# Nanobody mutations at the interface with a DinB family protein

The target is a DinB family protein from Chitinophagaceae.

Target sequence: MRGGSRTFKHQKREPMNLDAYFQQLDQQEAEALQLADQLPPDLPAPAEGRWSPLQELEHICLTEALVRKVLRHPSDKRAGVPELFGNQRLEKLVVAGRKSPIEAPEYLHPKGRLATAADFGHCFRAQRAELKEDLGSGRILPDDRTHPHPVLGELTIADWLYFLVQHTQRHLVSLRESLQTATSS

Starting nanobody, numbered sequentially along the chain: QVQLVETGGGLVQAGGSLRLSCAASGNTFSIYGMGWYRQAPGKQRELVAAIIIPGITYYADSVQGRFTISRDNAKNAVYLQMNSLTPEDTAVYFCNAVQSPRGGRSGYKKYWGQGTQVTVSS

Predicted structure:
Amino acid sequence: MRGGSRTFKHQKREPMNLDAYFQQLDQQEAEALQLADQLPPDLPAPAEGRWSPLQELEHICLTEALVRKVLRHPSDKRAGVPELFGNQRLEKLVVAGRKSPIEAPEYLHPKGRLATAADFGHCFRAQRAELKEDLGSGRILPDDRTHPHPVLGELTIADWLYFLVQHTQRHLVSLRESLQTATSS
Amino acid sequence: QVQLVETGGGLVQAGGSLRLSCAASGNTFSIYGMGWYRQAPGKQRELVAAIIIPGITYYADSVQGRFTISRDNAKNAVYLQMNSLTPEDTAVYFCNAVQSPRGGRSGYKKYWGQGTQVTVSS
Repeated sequence: MRGGSRTFKHQKREPMNLDAYFQQLDQQEAEALQLADQLPPDLPAPAEGRWSPLQELEHICLTEALVRKVLRHPSDKRAGVPELFGNQRLEKLVVAGRKSPIEAPEYLHPKGRLATAADFGHCFRAQRAELKEDLGSGRILPDDRTHPHPVLGELTIADWLYFLVQHTQRHLVSLRESLQTATSS
Repeated sequence: QVQLVETGGGLVQAGGSLRLSCAASGNTFSIYGMGWYRQAPGKQRELVAAIIIPGITYYADSVQGRFTISRDNAKNAVYLQMNSLTPEDTAVYFCNAVQSPRGGRSGYKKYWGQGTQVTVSS
């Protein structure tokens, strides 16, 4: 029990199952890449003040890179619990509760660095692989430390990791709507 | 509700350095990020550098490696060290702050300083 295994009372538990989280990342990655491949290459923004599909794909990459940077920074604050929100509540707040969208800060605005859906594919695969490496190596430890989210308040590392997936899902919903509009007549 | 005051602008020869400072005052609860924008004559305002909690920085490609942003969270102050200046850096530089809502309200509040002129002579 003690020579490389855990007892319930004496070992720090991870707040999330990393194998399940990696499967979630892989499943969403496949969805995102398939959707990006289906989008017409020069589809314009669906309305004034909205991003084009390619711009929205770039925003996904920028946001996931930011989240990874946040999680690599040290924090001395602890929640005392592995999750303050959890995956299901973050889905409700981020994906289902998108009725009143918040403008993204300017450093997360697309800068035109993606010219094609293939450029997104290269970026997104690379960033997801880097995130998995950080989790597997322990550079990101999903313990009870917290970092502030500008809207949601303090999030544990696990909450941030779920936010990453749910934020991307929010944009995949938007992109799927754009594809449906482009293929309807 | 938040006032931003910039200092440190001026005239400098190409290759020189300047350090801009900006302090936030008033209701400074929960300042999530601070940054610097610039606007050259006839051009749109552009982001130069930003720093957000917990210390993550962003730089425009044109200033990467030459400019350094830093922040004093206790003073709600932000600094921009500008090295290796060129005439293309000539602009009015504006301090910006982004405040998180209090009490569960959504959205950001953005604040702007009055700007400080930076002029780089050849």

Every structure and binding outcome described here is computed, not measured.

## CDR2 beside target Leu66 and Tyr107

The first candidate carries Ile52Thr, at a CDR2 residue that rests against target Leu66 and Tyr107. It comes out far behind the starting design in the prediction, and no reliable binding mode emerges. Threonine keeps the branched shape but is shorter and more polar, which probably suits these hydrophobic neighbors poorly.

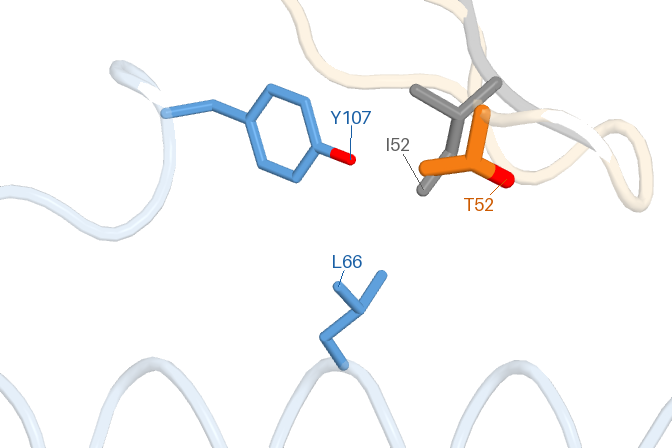
Ile52Thr beside target Leu66 and Tyr107, with the old side chain in gray, the new one in orange and target residues in blue. These views use one predicted model apiece and draw its polar contacts as dashes; the discussion ignores those that don't recur across predictions.

Ile52Ser places a still smaller side chain at the same site. Predicted affinity decreases sharply, and the nanobody's placement is again uncertain. Both results suggest that this position needs nonpolar bulk, so the starting sequence remains the working design.

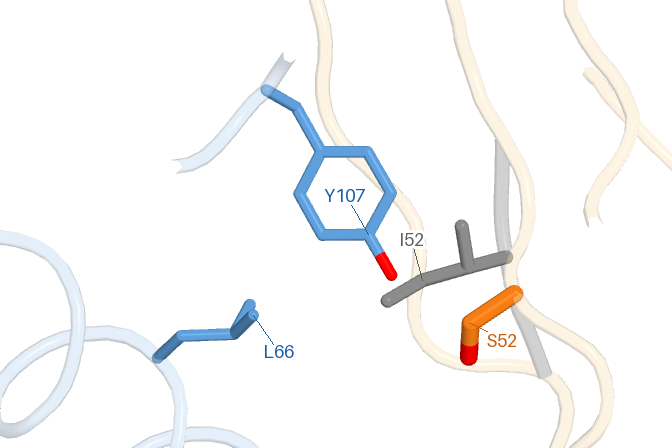
Ile52Ser near target Leu66 and Tyr107.

## CDR3 and the CDR2 aromatic residue

Ser100Arg replaces a CDR3 serine that hydrogen-bonds to the backbone of target Pro150. The candidate is about level with the working design by the score and is not adopted. Arginine gives up that bond and lies against target Gly153, while CDR2 gains some contacts and loses others. These exchanges may roughly cancel.

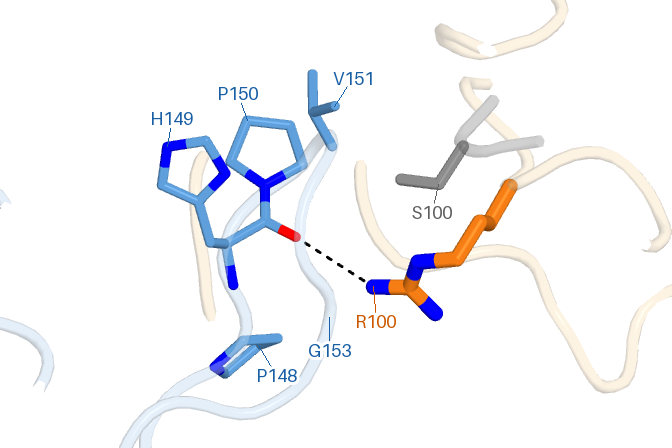
Ser100Arg alongside target Pro148 to Val151 and Gly153.

Tyr58Asn removes a CDR2 ring that leans on target Tyr107, and it is predicted to destabilize the complex. Asparagine still touches Tyr107 and adds a hydrogen bond to target Lys111, but the nanobody shifts on the target. The new bond apparently cannot replace a broad aromatic surface.

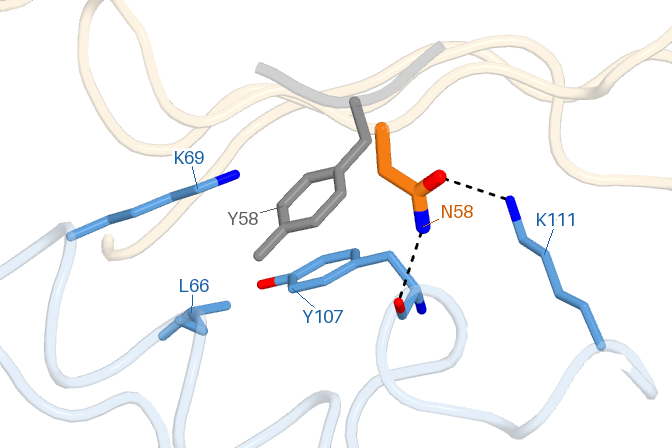
Tyr58Asn with target Leu66, Lys69, Tyr107 and Lys111.

Lys110Phe alters a CDR3 residue that forms salt bridges with target Glu103 and Glu106. The candidate is far inferior by the score, and its docking cannot be trusted. The likely cause is the replacement of a complementary positive charge by a hydrophobic ring beside acidic side chains.

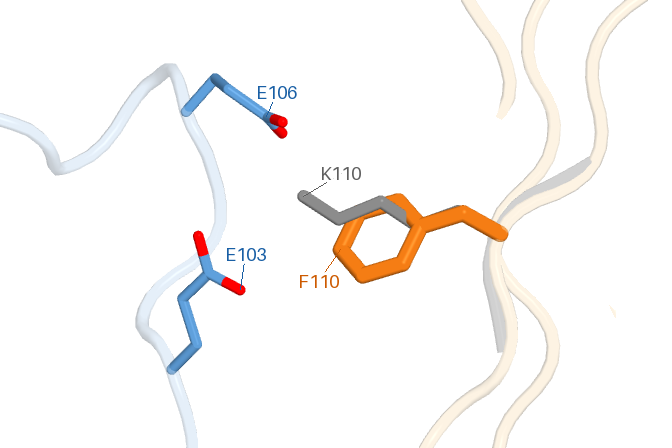
Lys110Phe, laid onto the earlier design's pose, near target Glu103 and Glu106.

Ser106Pro changes a CDR3 residue with no consistent target contact. Predicted affinity increases greatly, and this candidate becomes the working design. The proline settles against target Leu93 and Leu152. Binder Pro101 also reaches target Val151, and binder Ala50 meets target Tyr107, although binder Ser100 loses its bond to Pro150. Proline probably both supplies a nonpolar surface for the leucines and stiffens CDR3 in a shape that fits the target.

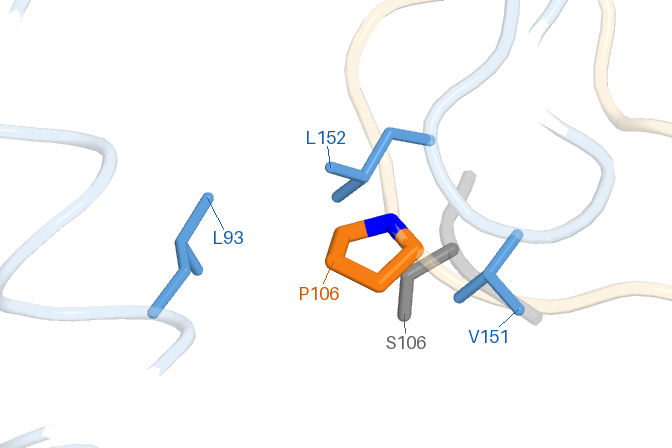
Ser106Pro with target Leu93, Val151 and Leu152, the old binder laid onto the new pose.

## CDR2 along the target's helical surface

Tyr58Phe removes the hydroxyl from a ring that, in the working design, touches both target Leu66 and Tyr107. It comes out ahead in the prediction and is carried forward. The contacts are unchanged and do not explain the gain, though a ring without a polar group may be easier to bury here.

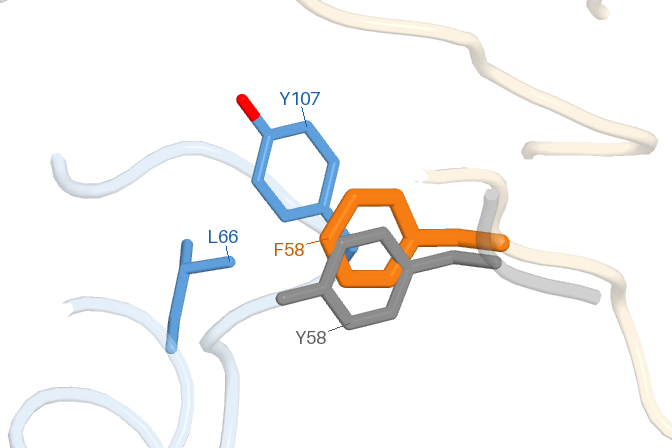
Tyr58Phe beside target Leu66 and Tyr107.

Phe58Leu then trades that ring for an aliphatic side chain. The mutation is predicted to destabilize the complex strongly. Leucine reaches the same target residues, but despite new backbone hydrogen bonds elsewhere, binder Leu47, Ala50 and Pro54 lose contact with target Glu106, Tyr107 and Val70, respectively. Together with the asparagine result, this suggests that position 58 needs a flat aromatic ring and that hydrophobicity alone is insufficient.

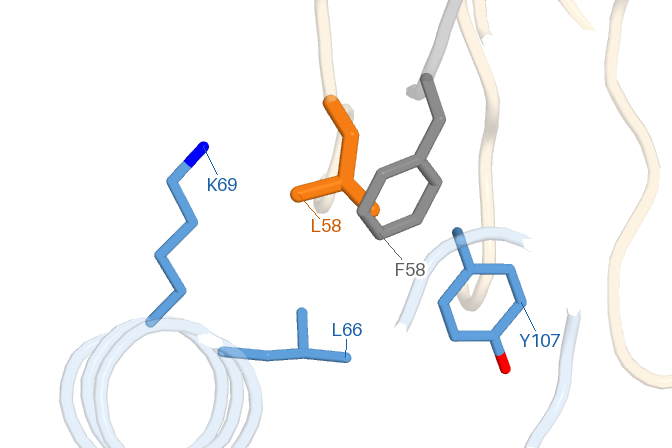
Phe58Leu with target Leu66, Lys69 and Tyr107.

Pro54Val replaces a CDR2 residue lying against target Val70 and His73. The candidate is superior by the score and becomes the working design. Valine keeps both partners, binder Ile53 gains contact with Val70, and binder Ser100 bonds to the backbone of target His149, while binder Ile56 and Tyr108 give up some contact. Removing proline's backbone constraint may let CDR2 sit more comfortably while keeping the site nonpolar.

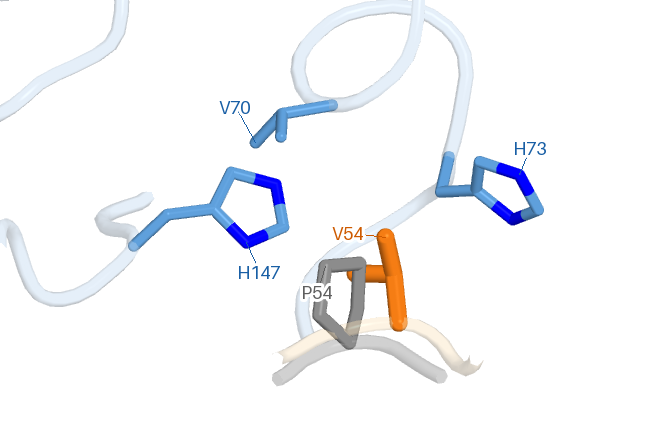
Pro54Val near target Val70, His73 and His147.

## CDR3 at the target loop around Val151

Pro101Leu changes a CDR3 residue that fits against target Val151, Leu152 and Gly153. Predicted affinity decreases steeply. Although larger, the leucine makes no lasting target contact, and binder Tyr108 loses its hold on target Pro150. The compact proline ring probably matches this loop and helps to set the path of CDR3.

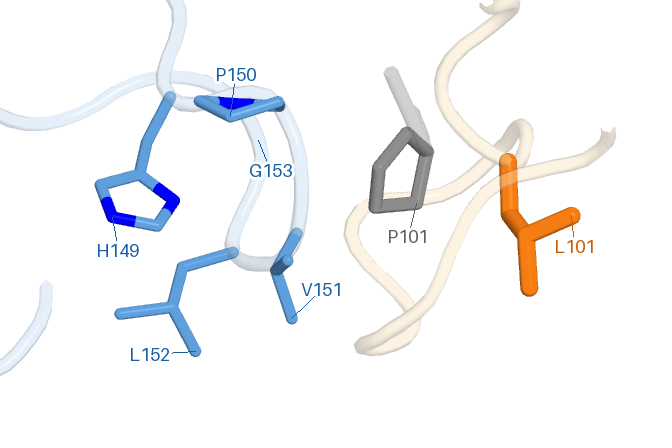
Pro101Leu beside the target loop from His149 to Gly153.

Gly107Tyr adds a large side chain to a CDR3 residue whose backbone hydrogen-bonds with that of target Val151. The prediction is essentially unchanged, and glycine stays. The bond persists and the ring finds no steady partner, consistent with a position that contributes through its main chain.

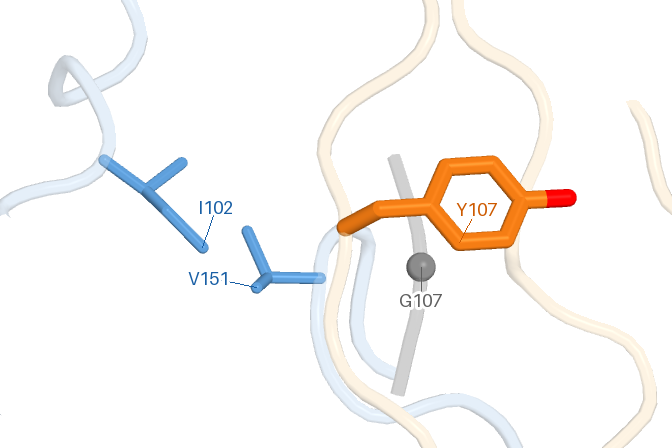
Gly107Tyr near target Ile102 and Val151.

Pro106Leu replaces the CDR3 proline that touches target Leu93 and Leu152. It comes out behind the working design in the prediction. Leucine retains both contacts, but in CDR2, Ile52 parts from target Leu66 and Ile53 from target Val70. Proline's advantage therefore seems to involve loop geometry as well as nonpolar contact.

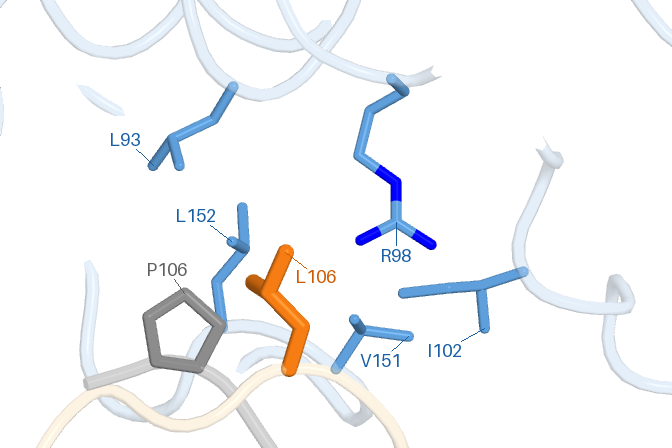
Pro106Leu among target Leu93, Arg98, Ile102, Val151 and Leu152.

## Side chains across CDR2 and CDR3

Ile56Leu rearranges the branching of a CDR2 side chain that contacts target Leu66, Lys69 and Val70. Predicted affinity holds roughly steady, and the mutation is not kept. Leucine maintains contact only with Lys69, which suggests that the exact fit here matters relatively little.

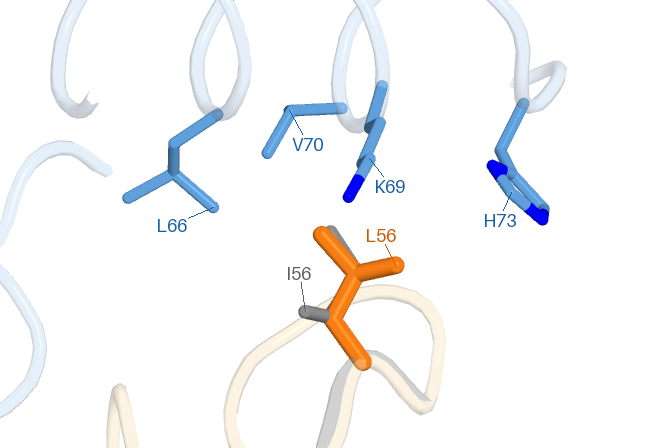
Ile56Leu with target Leu66, Lys69, Val70 and His73.

Pro101Ala puts a small side chain in place of the CDR3 ring that meets target Val151, Leu152 and Gly153. The candidate is inferior by the score. Alanine only grazes target Pro150, Val151 and Gly153. Since a smaller and a larger residue both fall short, proline's particular shape and rigidity are the likely requirement.

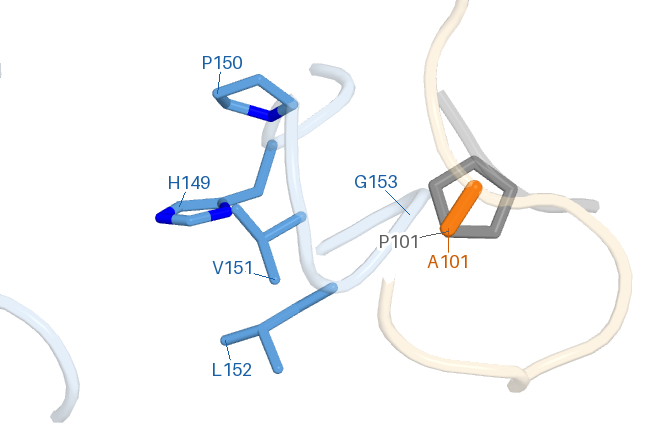
Pro101Ala beside the target loop from His149 to Gly153.

Ile53Ser shortens a CDR2 residue that spans target Val70 and Pro148. It is predicted to destabilize the complex. Serine just brushes Pro148, and neighboring binder Ile52 loses target Leu66. A small polar group probably cannot fill the nonpolar space between the helix and the strand.

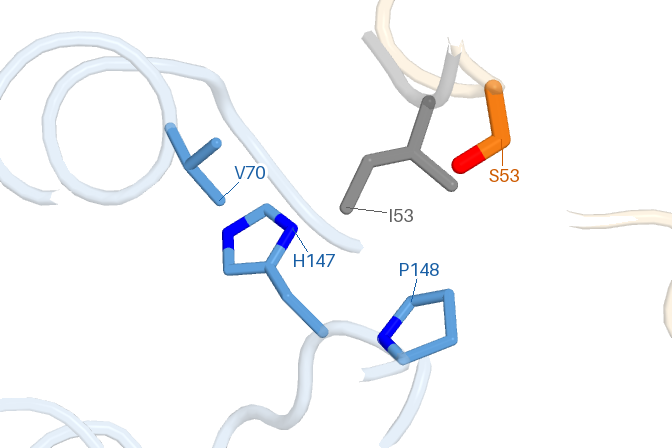
Ile53Ser near target Val70, His147 and Pro148.

Tyr59Leu alters a CDR2 residue that makes only marginal contact with target Lys111. The candidate comes out even in the prediction, leaving the working design as it is. Leucine has no regular target partner, so this position appears peripheral.

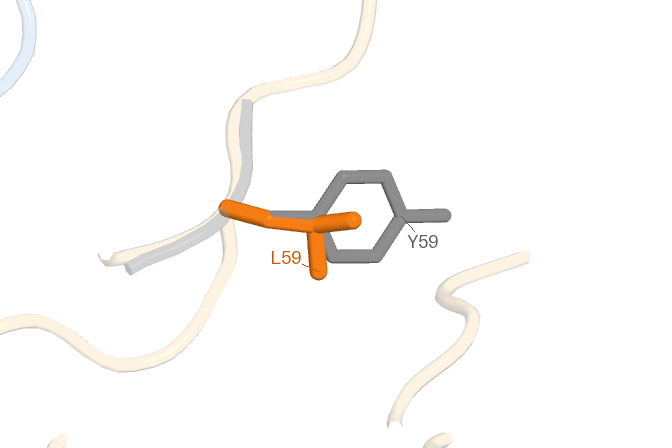
Tyr59Leu, with no target residue close enough to be drawn.

Ala50Asp introduces a negative charge at a CDR2 site next to target Tyr107. Predicted affinity decreases. Aspartate still touches the ring, but binder Ile52, Ile53 and Tyr108 lose contact with target Leu66, Val70 and Pro150, respectively. The carboxylate is probably costly to bury, and its extra bulk may disturb the surrounding fit.

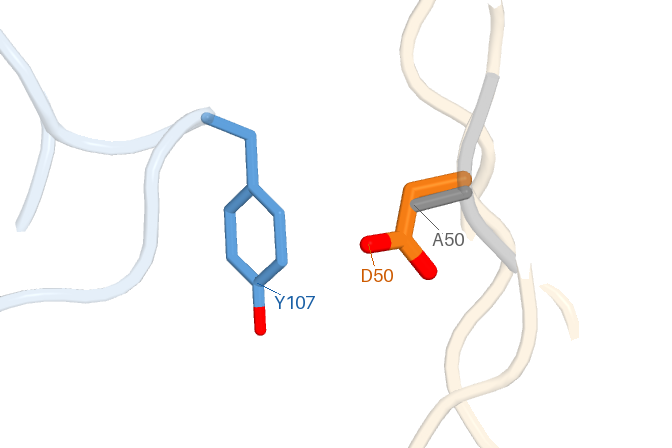
Ala50Asp beside target Tyr107.

Pro106Trp places a bulky aromatic group at the CDR3 site facing target Leu93 and Leu152. The candidate comes out behind in the prediction. Tryptophan extends its reach to target Ile102 and Val151, yet the same CDR2 contacts disappear as with leucine, and binder Pro101 separates from Leu152. Added local surface apparently does not compensate for losing the loop shape that proline supports.

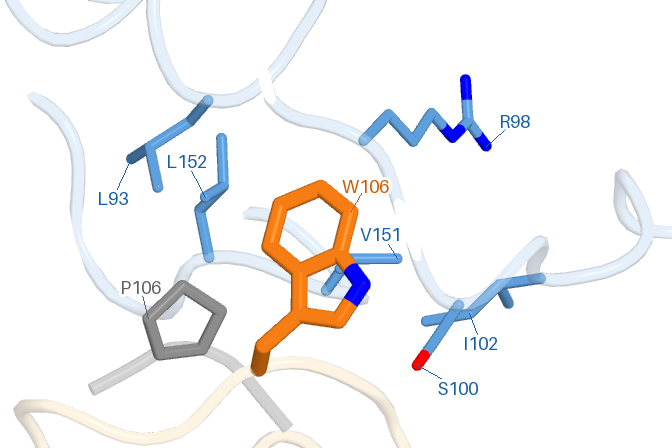
Pro106Trp among target Leu93, Arg98, Ser100, Ile102, Val151 and Leu152.

## The resulting interface

The best design overall combines Ser106Pro, Tyr58Phe and Pro54Val. It is far superior to the starting nanobody by the score, and its interface is predicted with confidence.

Final sequence: QVQLVETGGGLVQAGGSLRLSCAASGNTFSIYGMGWYRQAPGKQRELVAAIIIVGITFYADSVQGRFTISRDNAKNAVYLQMNSLTPEDTAVYFCNAVQSPRGGRPGYKKYWGQGTQVTVSS

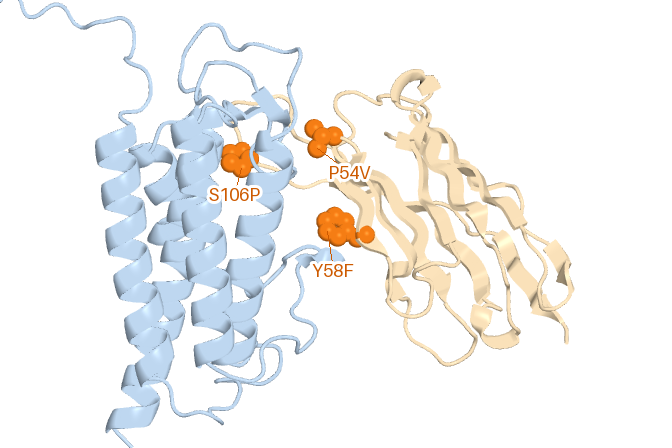
The whole final complex, with the target in pale blue, the binder in pale orange and the side chains that differ from the start as orange spheres.

## What the predictions favor against this target

On the helical surface around target Leu66, Val70 and Tyr107, the predictions favor nonpolar CDR2 side chains. These are a small residue at binder position 50, isoleucines at 52 and 53, valine at 54 and an aromatic ring at 58, preferably phenylalanine. Small polar residues at 52 or 53, a negative charge at 50 and nonaromatic replacements at 58 all lower predicted affinity.

At target Leu93 and the loop from His149 to Gly153, the predictions favor prolines at binder positions 101 and 106. Larger hydrophobic residues are poorer substitutes, even when they touch more of the target. The backbone of binder residue 107 pairs with target Val151, while binder Tyr32 and Tyr108 flank target Pro150. Lysine is preferable to phenylalanine at binder position 110, although that comparison comes from the starting design and its salt bridges are not among the final design's steady contacts.

Binder positions 56, 59, 100 and 107 each tolerate the one substitution tried, without predicted gain. Overall, the models favor a close nonpolar fit in CDR2 and a proline-shaped CDR3 that allows both loops to engage the target together.